Substitutions in a minibinder against a Campylobacter DUF4156 protein

A tyrosine at the end of a beta strand marks the site addressed on the DUF4156 domain-containing protein of an unclassified Campylobacter. Beside it lies a largely hydrophobic sheet face, bordered by loops and charged side chains. All structures here are computed, and outcomes reflect predicted interface quality rather than measured affinity.

Target sequence: MKKLLFFTAICFYVNGLYASSHKIQTLTSRGAKVIITDETPKGCKSVGEVEAVDYRKNNESLVSFDLLSKGAINDLKNKAAKKTSANRPVIKIIESGYICGKKKSTQQGYECSYKEAISGKKSLFAVAYKAIVFNCN

Starting binder, 78 residues: MEDAESLIKIMLSFADKRARARIIEYYRLYRRLKRKGGKSAKAAKSIKKKVKKDIPGSKLRFLFSAFFRQLLRLERDR

Binder helix 1 runs past this tyrosine, target Y55, while helix 4 covers the sheet around target V53, I99 and A128. Each design is made from and compared with the template, the best sequence so far, initially the starting binder.

K9T/A66R/F67I changes both helices. Binder K9 grazes target N58 and T106, A66 lightly meets target E51, A52, V53 and A128, and F67 rests on target V53 and A126. Judged against the template, the variant's predicted hold is far looser. No reliable pose emerges. Arginine may crowd the sheet, although its effect is not isolated.

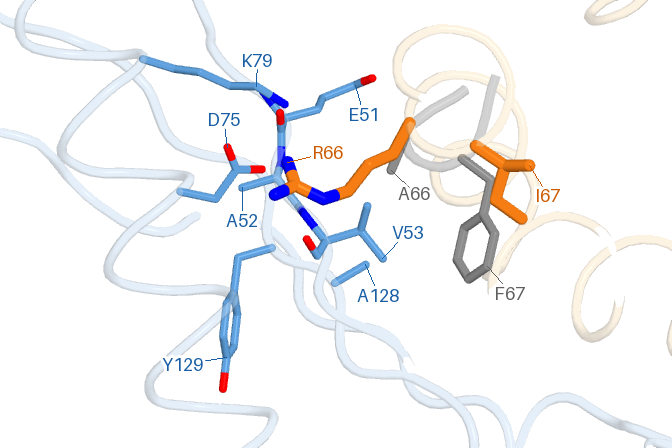
A66R and F67I laid onto the template's pose, with old side chains gray, new ones orange and target residues, including E51, V53 and A128, blue. In every panel, a dashed line is a polar contact in that particular model; the text goes by what most predictions agree on, which may be fewer bonds.

D3G/F14L/R73Y replaces binder D3, against target K57, F14, against target I99, and R73, which hydrogen-bonds to target Q25 and pairs with D75. The computed outcome is strongly negative for binding. The binder cannot be placed with confidence, possibly because packing and polar contacts are lost together.

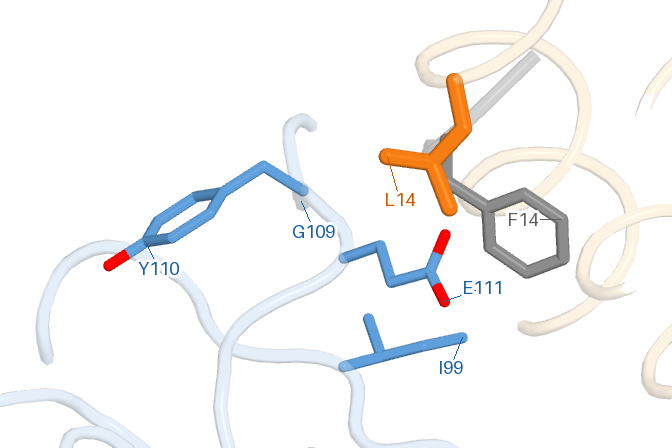
F14L beside target I99, Y110 and E111.

E2D/K9V/A66S alters light contacts: binder E2 and K9 near target N58, and A66 over the sheet. The variant is predicted to bind much worse. Its pose is uncertain, and such faint original contacts do not explain so large a loss.

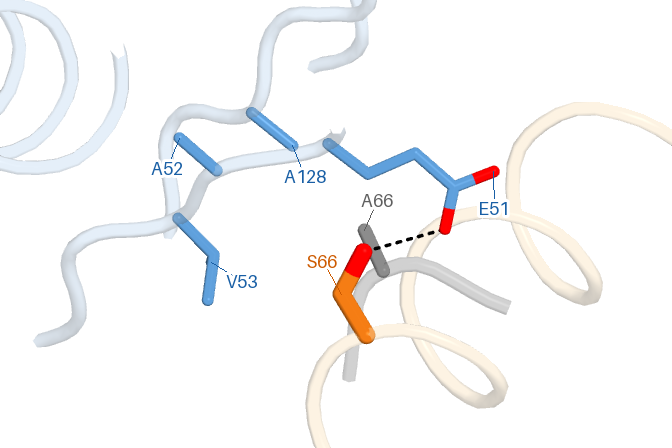
A66S with target E51, A52, V53 and A128.

S58R/L60W/L63Q falls in helix 4, where binder S58 and L60 skim target E95 and E111, respectively, and L63 lies against target G97, I99 and E111. In the model, the combination seems highly unfavorable to binding. No dependable complex results. A polar glutamine on the sheet is a plausible cause, as is the added bulk nearby.

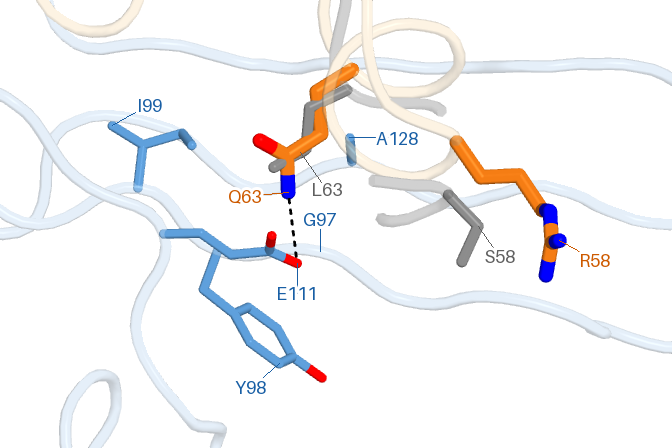
L63Q and S58R, shown with target G97, I99 and E111.

F62M/A66F/Q70M also changes helix 4. Binder F62 covers target E95, S96 and A128 through K130, while A66 grazes and Q70 presses against target V53. In short, binding is likely much worse. The pose is unresolved, perhaps because a ring is removed from a broad contact and another is added where there is little room.

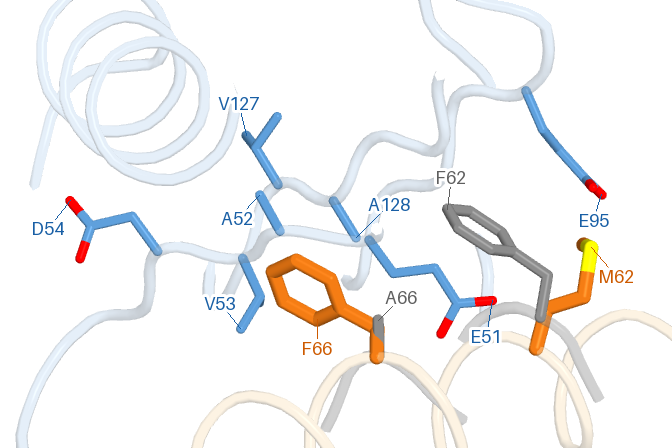
F62M and A66F laid onto the template's pose, near target V53, E95 and A128.

A15L enlarges a binder loop residue just after helix 1 that has no persistent target contact. Of template and variant, the better predicted binder is the variant, by a wide margin. L15 also stays off the target, but the binder's N-terminal contacts shift: D3 and S6 use their backbones to hydrogen-bond with target N58, and A4 meets target Y55 as I10 leaves it. The effect is presumably indirect, perhaps through the seating of helix 1. A15L is carried forward.

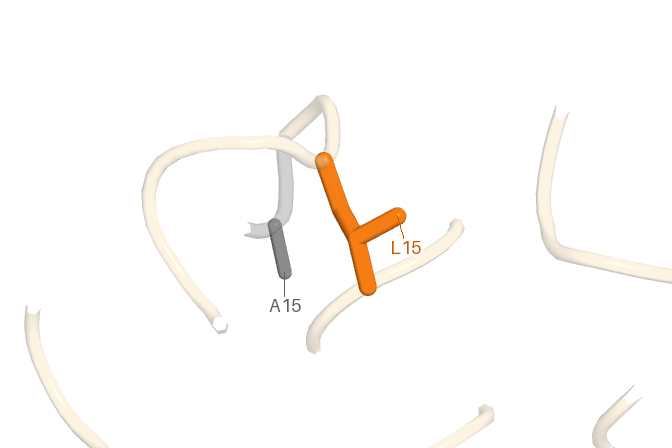
A15L, with no target residue close enough to be drawn.

D16P/A19I/L74I changes the same loop, helix 2 and helix 4, all at binder positions without steady target contact. Against the template, the modelled hold is firmer. I74 brushes target Y55. The binder's D3 backbone now bonds to target Y55 instead of N58, and S6 settles against target Y55 and K57. Proline may stiffen the loop and the isoleucines may improve internal packing, but their shares cannot be separated. All three join A15L in the template.

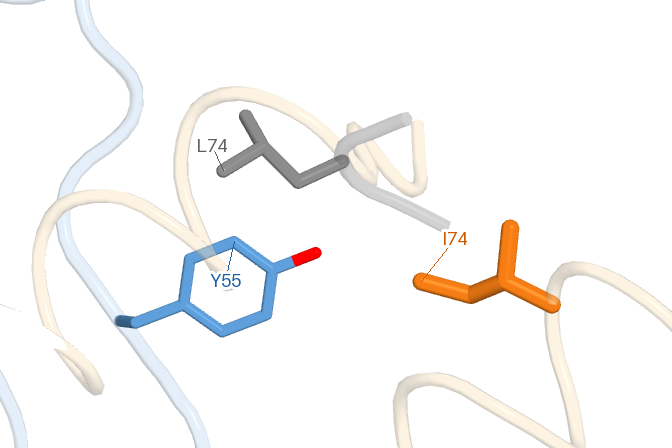
L74I near target Y55, with the previous binder laid onto the new pose.

F62L replaces the binder ring spanning target E95, S96 and A128 through K130. The computed result is strongly negative for binding. Leucine reaches the same residues and also target E51, yet distant binder D3 loses target Y55 and K57. The flat ring probably seats the whole binder in a way that a smaller, branched side chain cannot.

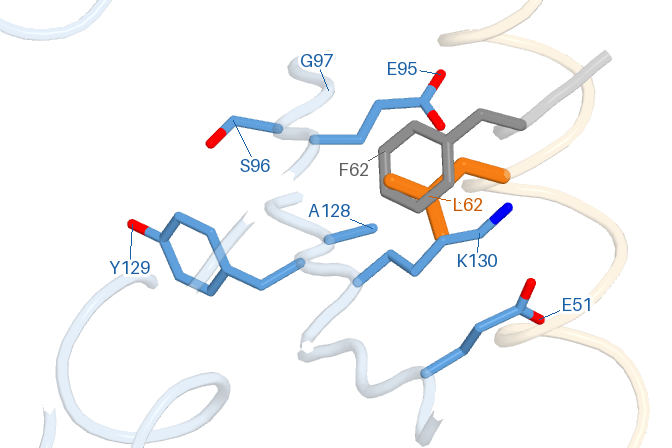
F62L among target E51, E95, S96, A128 and K130.

S6E changes a helix 1 serine that touches target Y55 and K57 and hydrogen-bonds to both backbone and side chain of target N58. The variant is expected to bind worse. Glutamate keeps the backbone bond but gives up the side-chain bond and Y55, while binder I10 loses target I99 and F125. The longer side chain may displace the helix.

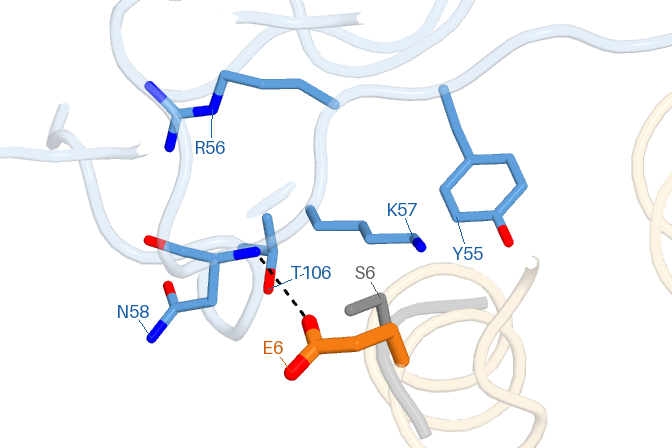
S6E beside target Y55, K57 and N58.

M1F/F14K/R69H replaces binder M1, which skims target K57, F14, which lies on target I99 and Y110, and R69, which forms a salt bridge with target E51. The set appears very unfavorable to predicted binding. No trustworthy pose remains. Placing a charge on a hydrophobic patch and removing the salt bridge could both contribute.

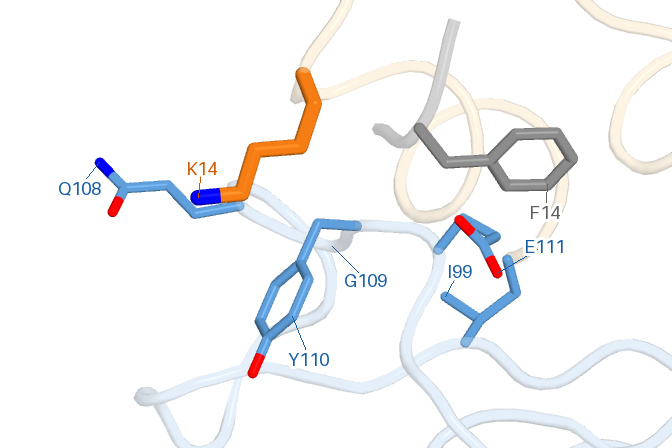
F14K laid onto the template's pose, near target I99 and Y110.

E2Q/L60V/S65A affects hydrogen bonds from binder E2 to target Y55 and from binder S65 to target E51, along with the contact of L60 with target E111. In brief, worse binding is likely. Q2 and V60 make no steady contact, and A65 only grazes E51. Several small losses at the rim may add up.

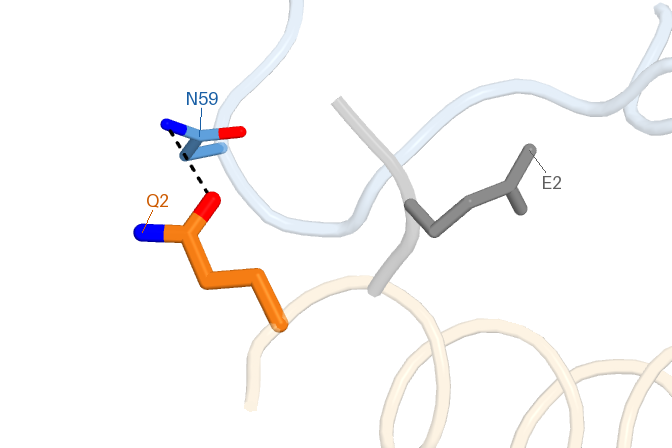
E2Q near target N59, with the previous binder laid onto the new pose.

Q70E adds charge to a helix 4 residue that rests on target V53 and hydrogen-bonds to target K79. Neither template nor variant is the clearly better predicted binder, so the template stays. E70 keeps V53 but sits near the like-charged target D75. Binder R73 loses its salt bridge to D75 and also its proximity to the positive K79, changes that may offset each other.

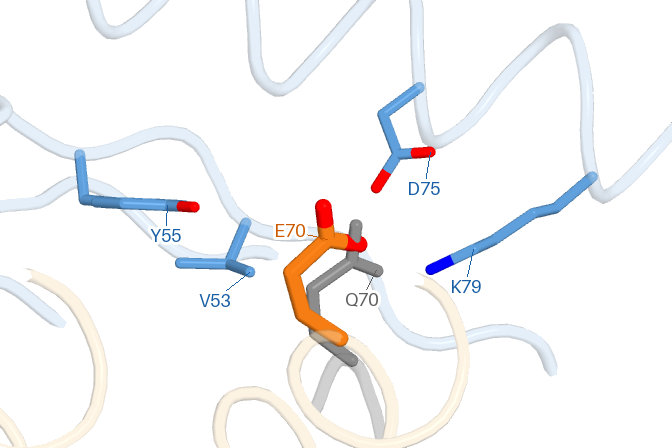
Q70E with target V53, Y55, D75 and K79.

S58T adds a methyl group to a helix 4 residue at the fringe of target E95. The predicted hold is neither firmer nor looser than the template's, and the substitution is not kept. Threonine makes the same faint contact, suggesting room for a small change at this edge.

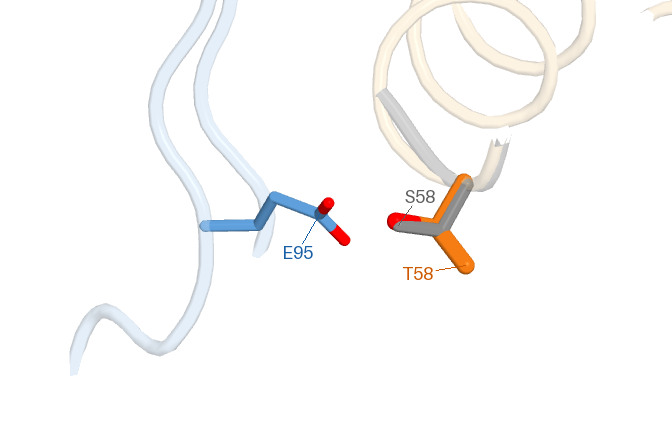
S58T beside target E95.

I10W/F14L/R73A changes binder I10, set among target Y55, I99 and F125, together with F14, on target I99 and Y110, and R73, paired with target D75. The calculation comes out strongly negative for binding. W10 only brushes target T106 and F125, L14 retains just Y110, and A73 makes no steady contact. Binder D3 and S6 also release target Y55, so an oversized tryptophan may be lifting helix 1, though the other substitutions could share the cost.

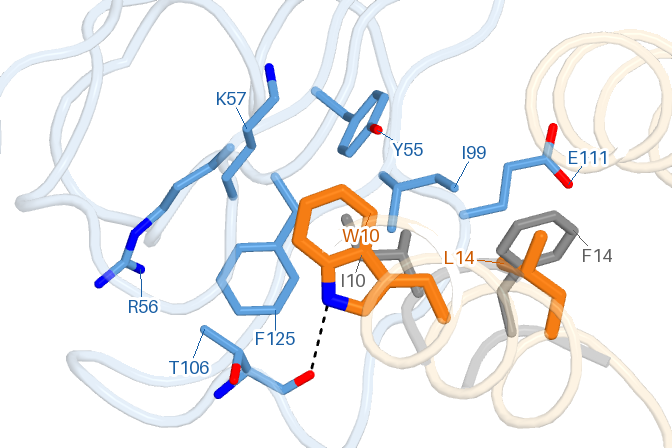
I10W and F14L with target Y55, I99, T106 and F125.

F62H/A66V/Q70F alters the sheet-facing side of helix 4: binder F62 around target A128, A66 near target A52, and Q70 on target V53 and K79. The variant is modelled to bind far worse. Its placement is uncertain. Histidine may be too small and polar to replace phenylalanine, and the other substitutions may crowd the sheet.

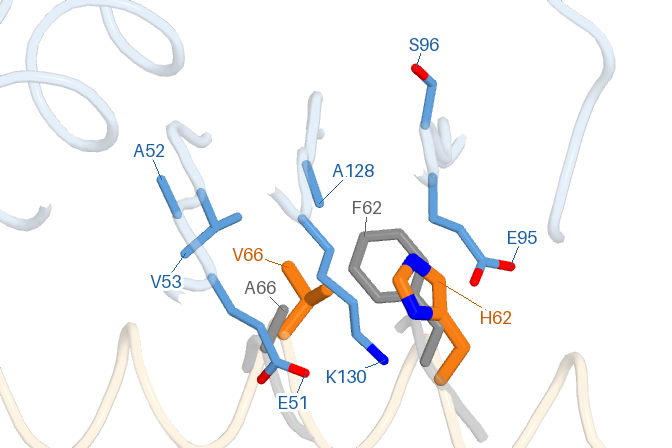
F62H and A66V laid onto the template's pose, near target V53, E95, A128 and K130.

I10L moves the branch point of the helix 1 side chain contacting target Y55, I99 and F125. It seems inconsequential for predicted binding, and the template is retained. Leucine keeps only F125, while binder R73 gains a hydrogen bond to target Q25. Similar size and hydrophobicity may matter more here than the exact contacts.

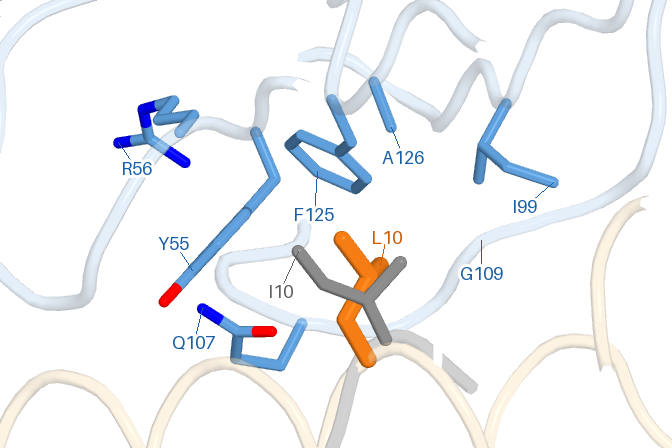
I10L among target Y55, I99 and F125.

L63M lengthens the helix 4 side chain lying on target G97, I99 and E111. Put briefly, binding is likely worse. Methionine trades target E111 for Y98, and binder S13 loses its hydrogen bond to the target G109 backbone. Compact leucine probably fits the space over the glycine better than a flexible chain.

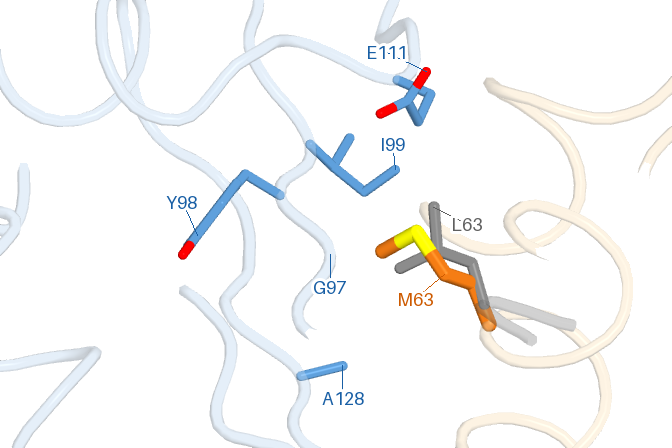
L63M with target G97, Y98, I99 and E111.

The best design overall is A15L/D16P/A19I/L74I, which has a confidently modelled interface and is predicted to bind far better than the start.

Final sequence: MEDAESLIKIMLSFLPKRIRARIIEYYRLYRRLKRKGGKSAKAAKSIKKKVKKDIPGSKLRFLFSAFFRQLLRIERDR

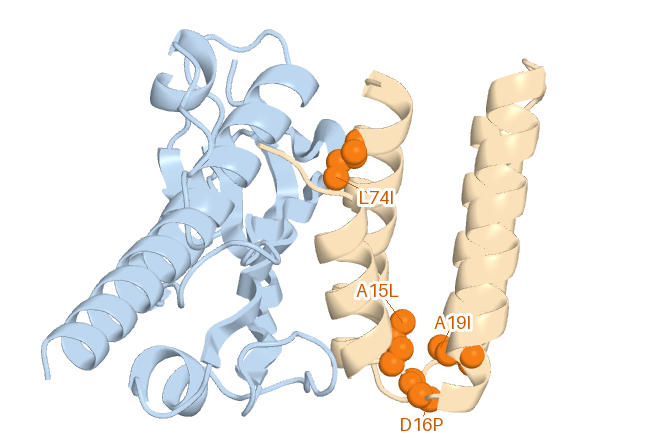
The final complex, with the target pale blue, the binder pale orange and the side chains of A15L/D16P/A19I/L74I as orange spheres.

The predictions favor a hydrophobic helix 4 face on the target sheet, with phenylalanine at binder position 62 and leucine at 63. On helix 1 they favor a small hydrogen-bonding serine at 6, beside target Y55 and N58, and a medium aliphatic residue at 10. Evidence from combined substitutions, which is less certain, supports keeping aromatic F14 and F67, a small A66, L60 against target E111, and the polar links from binder E2 to target Y55 and from binder S65 and R69 to target E51. Binder positions 58 and 70 tolerate conservative changes.

The models disfavor replacing the ring at binder position 62 or lengthening the side chains at 6 and 63, and they probably also disfavor bulk at 10 or 66 and charge at 14. The predicted gains come from positions with little or no target contact, through leucine at 15 and the joint addition of proline at 16 and isoleucine at 19 and 74, which may support the existing binding face.